Client: A tyrosine on one of the target's helices sits ringed by nanobody residues. The target is a four helix bundle protein from a Gemmatimonadaceae bacterium.

Target sequence: MADFKKLLVWQKAHATALDAHRIGGRIRGANHSTLRHQIIKSAMSVPANIVEGSGHQSAREFSRFLRMALNSTTELEYQILTAKDLRVLPESGSLTLLSQIIEVRKMIYGLMRYLSSRAAAGEKPENPRATRLN

Starting nanobody: QVQLQESGGGLVQAGGSLRLSCAASGSSDTIQAGGWYRQAPGKQREFVAISVVKLTLYAGSVKGRFTISRDNAKNTVYLQMNSLEPEDTAVYYCNVLYYATEYWGQGTQVTVSA

Computed backbone of the complex, before any changes:
């Protein structure tokens, strides 16, 4: 099994991406085709960047890709809110996706903070006691 | 919710080995990352090792002697400590990243006699 499949943040991001693809693919109208494609692209980018980052042996490189995944959650959030406000997505499906995006974002932040506090191998971390990650 | 229990500490002669275990309970989900820190009396807690997916990082003072590993089926993090030195004497704390939160164990004493 590929190592990234064991990572909980990837599992949640993948499920969110599949849901966004399913729901976003139902957006109708030629005048909304750009929004539909942007939603699908942003949604797939989240787990894709997590996968890319997880293949690195460097905490700094892993964190860089997690930042890109994080940025994609922000793009996706905006696009889902836009689709909801334009009433081209059902409100309940939009709210469910937004909740999933928020969950994934929190998990990405948590992993980035965990890695950043330990990124300089051979140096002592700052105070290692955990604090709120968001 | 997540609770950590360290075990495997104790008294050992210099040059000896110990294996620490840190079992996570209170959730059925796999931990995202695990790590070990240590604190000698009168000193600040210092980083020892972490494991995240393929990535392992070690403090320079333990590289080549200590090995971190994980058993996801048991939600357990291990630290194999070989070639122990008196300077390794400390309380060893595991931590895990579960979901978005770091959790810490209560610590297990490791004492290395000359």
């Amino acid at each position: 099994m590929a190592d990234f499949k064991k990572l909980l943040v990837w599992q949640k991001a993948h499920a969110t991406a599949l849901d966004a693809h399913r729901i976003g693919g139902r957006i109708r109208g030629a005048n909304h085709s750009t929004l539909r494609h942007q939603i699908i692209k942003s949604a797939m980018s989240v787990p894709a960047n997590i996968v890319e980052g997880s293949g690195h042996q460097s905490a700094r490189e892993f964190s860089r890709f997690l930042r890109m995944a994080l940025n994609s959650t922000t793009e996706l959030e905006y696009q889902i809110l836009t689709a909801k406000d334009l009433r081209v997505l059902p409100e309940s499906g939009s709210l469910t996706l937004l909740s999933q995006i928020i969950e994934v974002r929190k998990m990405i932040y948590g992993l980035m903070r965990y890695l950043s506090s330990r990124a300089a191998a051979g140096e002592k971390p700052e105070n290692p006691r955990a604090t709120r990650l968001n | 919710q997540v609770q950590l229990q360290e075990s495997g500490g104790g008294l050992v002669q210099a040059g000896g080995s110990l294996r620490l275990s840190c079992a996570a309970s209170g959730s059925s989900d796999t931990i995202q990352a695990g790590g070990w820190y240590r604190q000698a009396p009168g000193k600040q807690r210092e980083f020892v090792a972490i494991s995240v997916v393929k990535l392992t990082l070690y403090a320079g003072s333990v590289k080549g002697r200590f090995t971190i590993s994980r058993d996801n089926a048991k939600n357990t993090v291990y630290l194999q400590m070989n070639s122990l030195e008196p300077e390794d004497t400390a309380v060893y704390y595991c931590n895990v990243l579960y979901y978005a939160t770091e959790y810490w164990g209560q610590g297990t004493q490791v004492t290395v006699s000359a």

Consultant: That is target Tyr114, touched by all three of the binder's CDR loops, with target Arg118 one helical turn away. Numbering runs sequentially along each chain, without an antibody scheme. Every structure and outcome here comes from computed predictions, not measurements.

Client: With the starting nanobody as the current lead, would Asp29Trp plus Leu97Phe hurt binding?

Consultant: Yes, the pair is predicted to hurt. In CDR1, position 29 loses its faint touch on target Leu8. In CDR3, phenylalanine meets target Gly110, Leu111 and Tyr114 just as leucine does, so the contacts don't explain the decline.

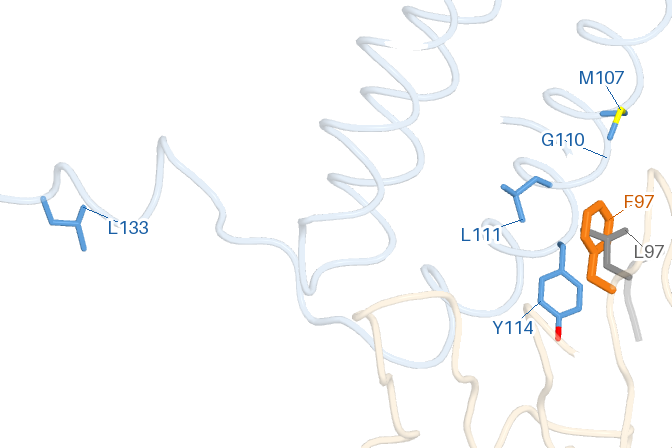
Leu97Phe beside target Gly110, Leu111 and Tyr114, with the old side chain gray, the new orange and target residues blue. Dashes in these pictures mark polar contacts in a single prediction; a bond that most other predictions lack is treated as absent in the text.

Client: Is the Gly34Ala plus Gly35Leu variant a stronger binder?

Consultant: No, it is predicted to be far weaker, with no reliable placement. In the current lead, these CDR1 glycines lie against target Tyr114, and Gly35 hydrogen-bonds to it through its backbone. There may be no room for larger residues.

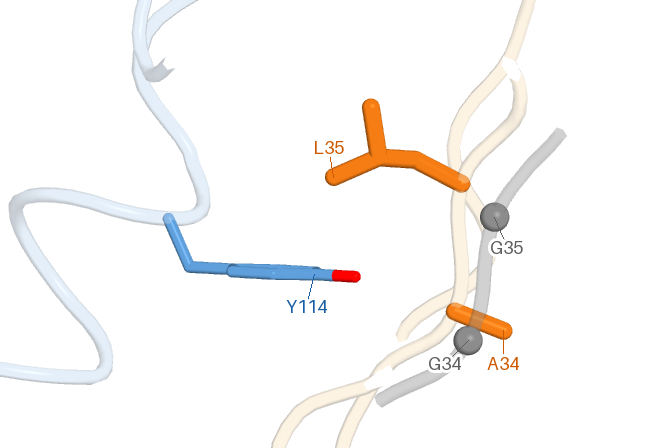
Gly34Ala and Gly35Leu beside target Tyr114.

Client: What does Val53Ala do to affinity?

Consultant: Nothing meaningful; predicted affinity holds steady. This CDR2 valine touches target Asp3, Leu7, Ser54 and Phe62, while alanine reaches only Leu7, so the other contacts seem dispensable.

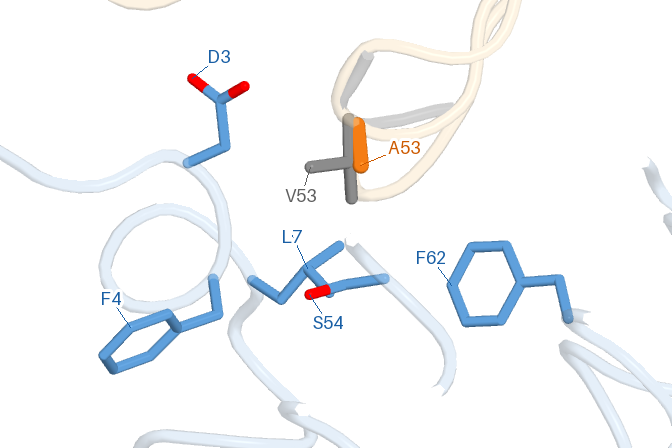
Val53Ala among target Asp3, Leu7, Ser54 and Phe62.

Client: If Val53Ile and Ala100Gly were the only differences, would binding remain the same?

Consultant: No, it is expected to decrease. Isoleucine loses target Phe62, while position 100 in CDR3 still only grazes the target. Binder Tyr99 also loses its hydrogen bond to target Glu103, perhaps because glycine loosens the loop.

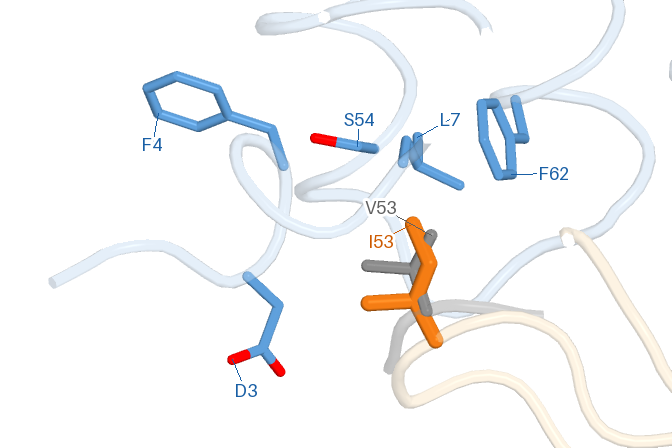
Val53Ile among target Asp3, Leu7, Ser54 and Phe62.

Client: Would Gly34Asn with Leu55Arg hurt binding?

Consultant: Yes, badly, in the prediction, and no dependable pose emerges. Asparagine might crowd target Tyr114, or arginine might disrupt the CDR2 leucine's fit against target Gln57, Ser58 and Ala59.

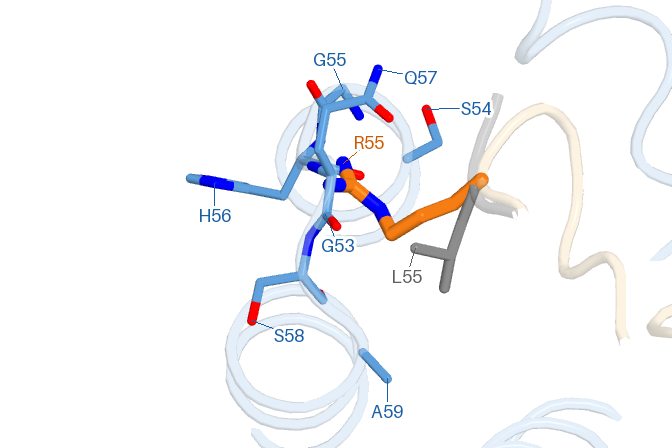
Leu55Arg, laid onto the earlier design's pose, near target Gln57, Ser58 and Ala59.

Client: Does Tyr99Lys make a stronger binder?

Consultant: No, it is modelled as equivalent. The CDR3 tyrosine hydrogen-bonds to target Glu103 and rests on Met107; lysine leans on target Leu8 instead. That hydrogen bond appears optional.

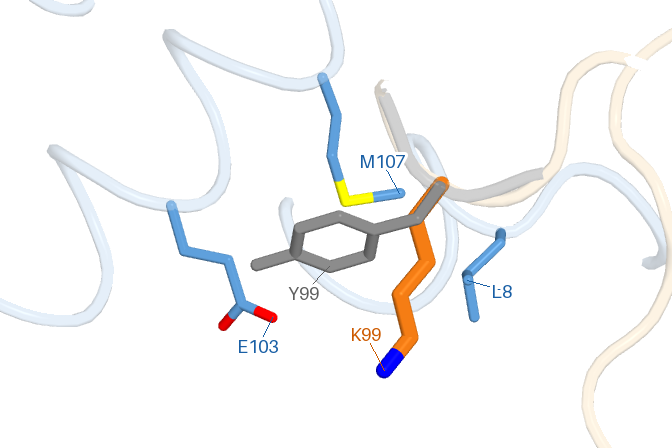
Tyr99Lys near target Leu8, Glu103 and Met107.

Client: What do Leu97Ile and Ala100Val do to affinity?

Consultant: They lower predicted affinity. Valine settles against target Lys106 and Met107, but isoleucine loses target Gly110 and Leu111, and binder Gly35 loses its hydrogen bond to target Tyr114. Branching nearer the backbone may fit poorly at either position.

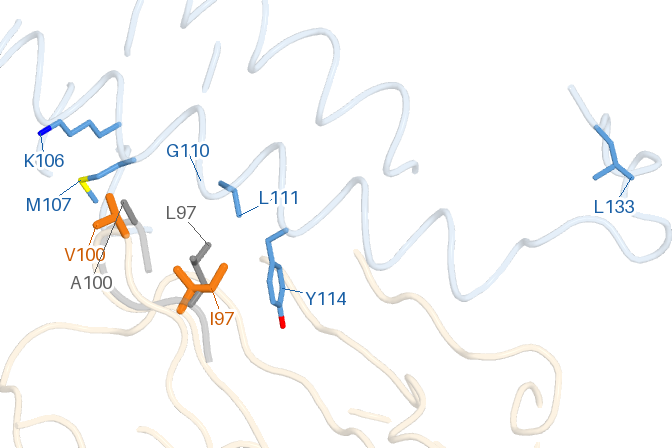
Leu97Ile and Ala100Val along target Lys106, Met107, Gly110, Leu111 and Tyr114.

Client: With Ala33Gly alone, would binding remain the same?

Consultant: Yes, it is expected to. Removing this CDR1 methyl group leaves only a glancing contact with target Tyr114, suggesting that the methyl contributes little.

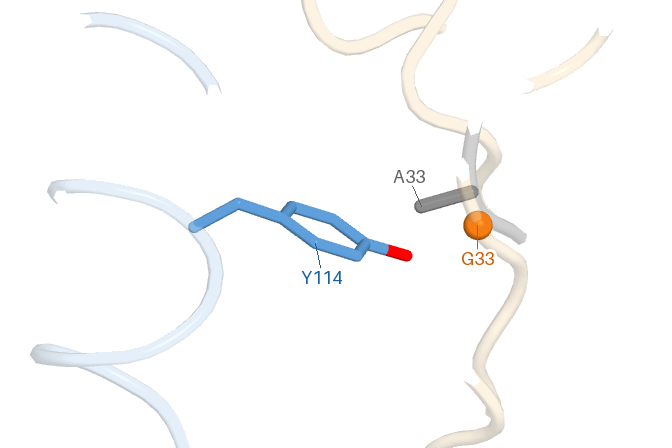
Ala33Gly beside target Tyr114.

Client: Would Leu57Tyr with Tyr99Leu hurt binding?

Consultant: Yes, that is the prediction. Position 57 in CDR2 loses its light contact with target Ala59 and Arg118. Leucine at 99 keeps target Met107 but loses Glu103. Lysine loses that partner harmlessly, so this alone is a poor explanation.

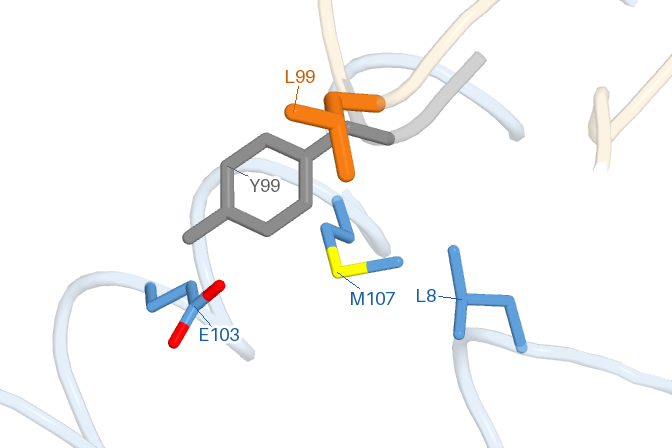
Tyr99Leu near target Leu8, Glu103 and Met107.

Client: Is Val53Ile by itself stronger than the current lead?

Consultant: No, predicted binding is equivalent. Isoleucine keeps target Asp3 and Leu7 while losing Ser54 and Phe62. The earlier decline therefore probably comes from Ala100Gly or the combination.

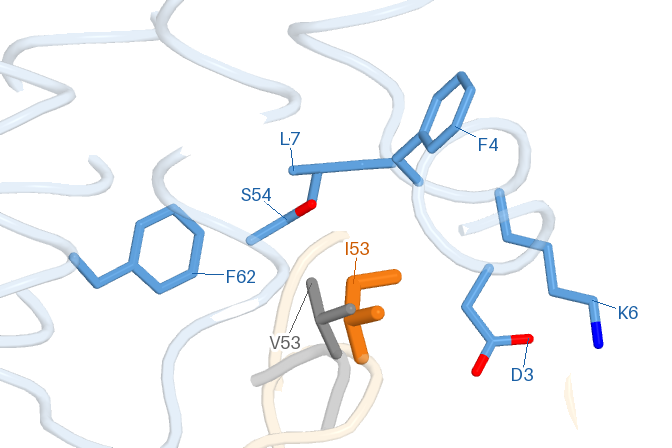
Val53Ile near target Asp3, Leu7, Ser54 and Phe62.

Client: What does Asp29Val do to affinity?

Consultant: Computed affinity holds steady. Aspartate only brushes target Leu8 and valine makes no lasting contact, as might be expected at the rim.

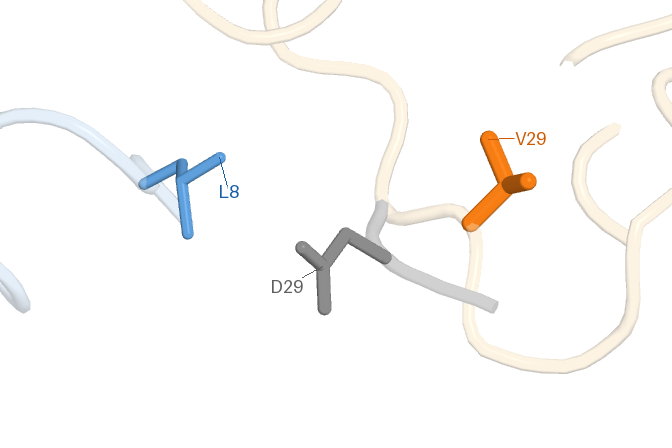
Asp29Val near target Leu8.

Client: If Lys54Arg were the only difference, would binding remain the same?

Consultant: Yes, as modelled. Both CDR2 side chains lie against target Asp3, and arginine adds a salt bridge. Competition from water may leave that charge pair worth little.

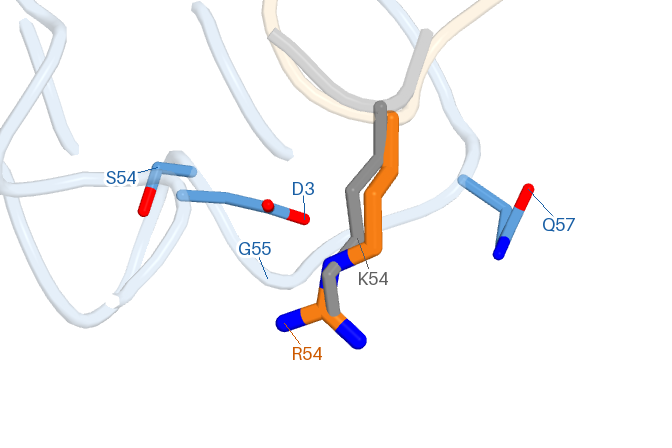
Lys54Arg beside target Asp3.

Client: Would Tyr58Leu with Leu97Met hurt binding?

Consultant: Yes, a large loss is predicted, and the pose becomes uncertain. In the current lead, CDR2's Tyr58 skims target Gly122, while binder Leu97 nestles against target Gly110, Leu111 and Tyr114. Either substitution could be responsible.

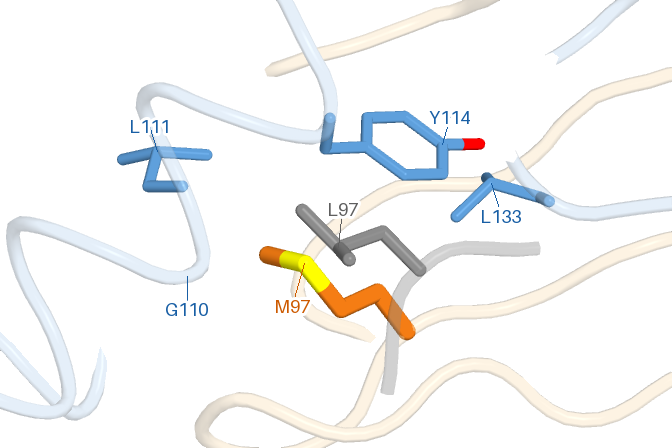
Leu97Met beside target Gly110, Leu111 and Tyr114.

Client: Is the Gln32Asp variant a stronger binder?

Consultant: Yes, it is predicted to be stronger and becomes the current lead. The CDR1 glutamine hydrogen-bonds to the backbone of target Val9; aspartate bonds to the backbones of both Leu8 and Val9. A short carboxylate probably suits the free amide groups where that helix begins. Binder Thr30 also gains a hydrogen bond to target Lys6's backbone.

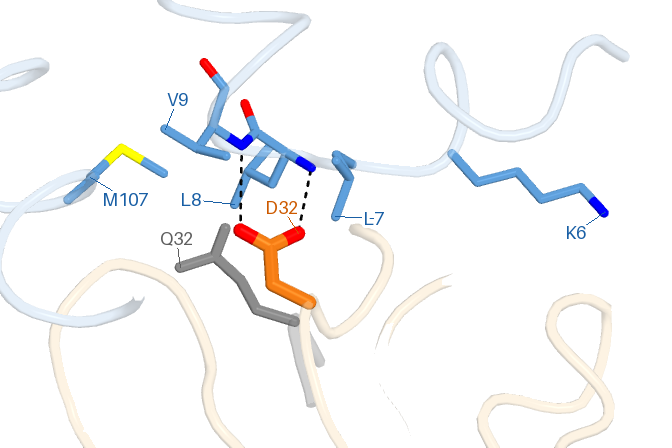
Gln32Asp beside target Lys6, Leu7, Leu8 and Val9.

Client: What does adding Tyr98Arg do to affinity?

Consultant: It lowers predicted affinity. This CDR3 tyrosine rests against target Leu8, which arginine hardly reaches. An aromatic ring plausibly covers that greasy side chain better than a charged group does.

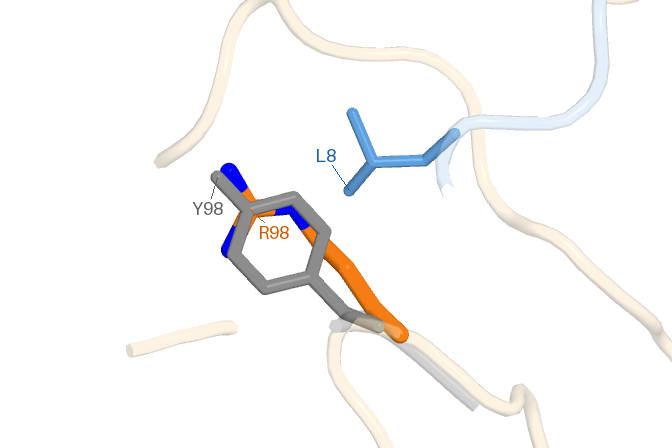
Tyr98Arg beside target Leu8.

Client: If Thr30Ser and Val53Ala were the only differences from the current lead, would binding remain the same?

Consultant: No, it is expected to increase, so both join Asp32 in the current lead. The pose shifts, CDR1's position 30 trades its bond with target Lys6's backbone for one with target Gln11, and alanine keeps only target Leu7. Val53Ala's neutral earlier round hints at serine, but the background differs and serine is never tested alone.

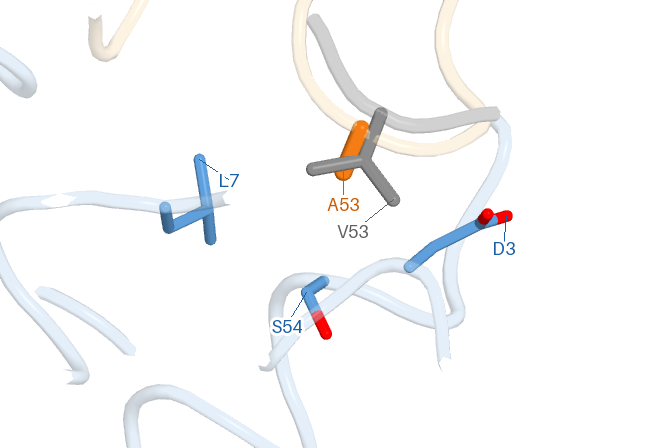
Val53Ala near target Asp3, Leu7 and Ser54.

Client: Would Leu57Arg hurt binding?

Consultant: Yes, it's predicted to hurt. Where leucine makes only light contact, arginine hydrogen-bonds to the backbones of target Ala119 and Ala121. However, binder Ser30 loses target Gln11 and binder Phe47 loses target Arg118, which may outweigh the gains.

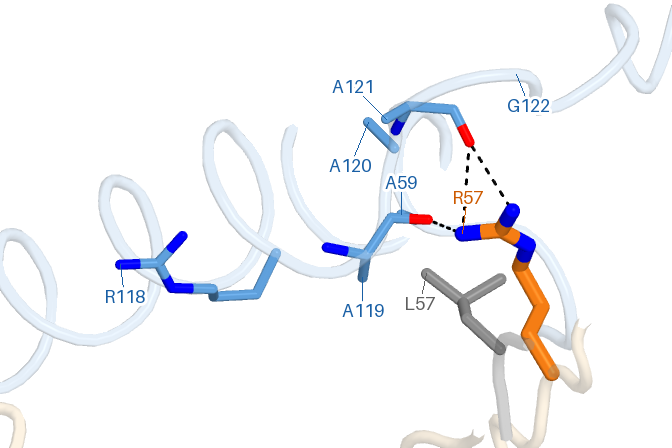
Leu57Arg near target Arg118, Ala119 and Ala121.

Client: Is the Asn95Ile variant stronger than the current lead?

Consultant: No, it is modelled as far weaker. This CDR3 asparagine hydrogen-bonds to target Tyr114, which isoleucine's side chain cannot do. Bonds from binder Ser30 to target Gln11 and binder Tyr37 to target Arg118 also vanish. Binder Gly34 gains a backbone bond to that target tyrosine, apparently too little to compensate.

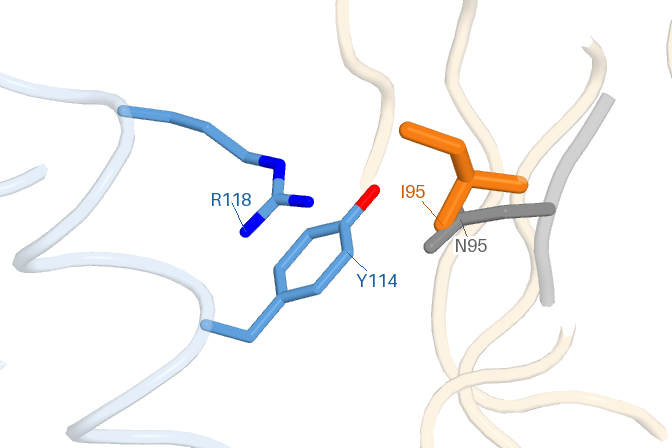
Asn95Ile beside target Tyr114 and Arg118.

Client: Which design comes out best overall?

Consultant: The one carrying Thr30Ser, Gln32Asp and Val53Ala. It is predicted to bind far better than the start, with a confidently modelled interface.

Final sequence: QVQLQESGGGLVQAGGSLRLSCAASGSSDSIDAGGWYRQAPGKQREFVAISVAKLTLYAGSVKGRFTISRDNAKNTVYLQMNSLEPEDTAVYYCNVLYYATEYWGQGTQVTVSA

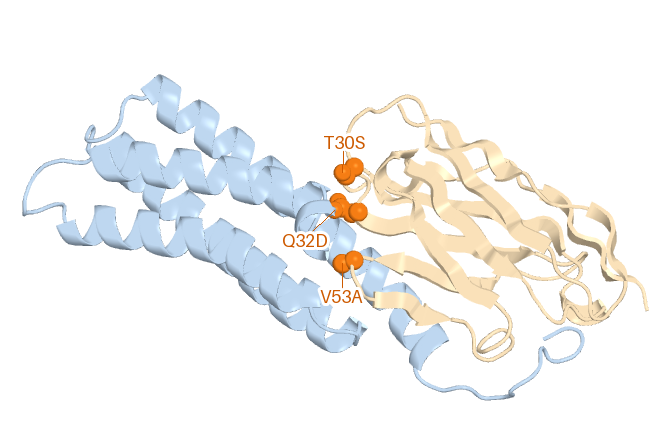
The final complex, target pale blue and binder pale orange, with the side chains from Thr30Ser, Gln32Asp and Val53Ala as orange spheres.

Client: So what does this target want from a binder?

Consultant: The predictions favor surrounding target Tyr114 with aliphatic side chains, here binder Ile50, Val52 and Leu97, while Asn95 supplies a polar partner. Target Arg118 takes a hydrogen bond from framework Tyr37, aromatic contact from framework Phe47 and a salt bridge from CDR3's Glu102, though no round varies those three.

Near the target's N-terminus, they favor aspartate at binder position 32 for the backbone of target Leu8 and Val9, an aromatic ring at binder 98, and serine at 30 paired with alanine at 53. Binder positions 29, 33, 53, 54 and 99 tolerate the single substitutions tried.

They argue against isoleucine at binder 95 and arginine at 57 or 98. Enlarging binder Gly34 or Gly35, or replacing Leu97 or Ala100, also looks risky, although that evidence comes only from paired substitutions. An extra hydrogen bond or salt bridge at the rim does not by itself raise predicted affinity.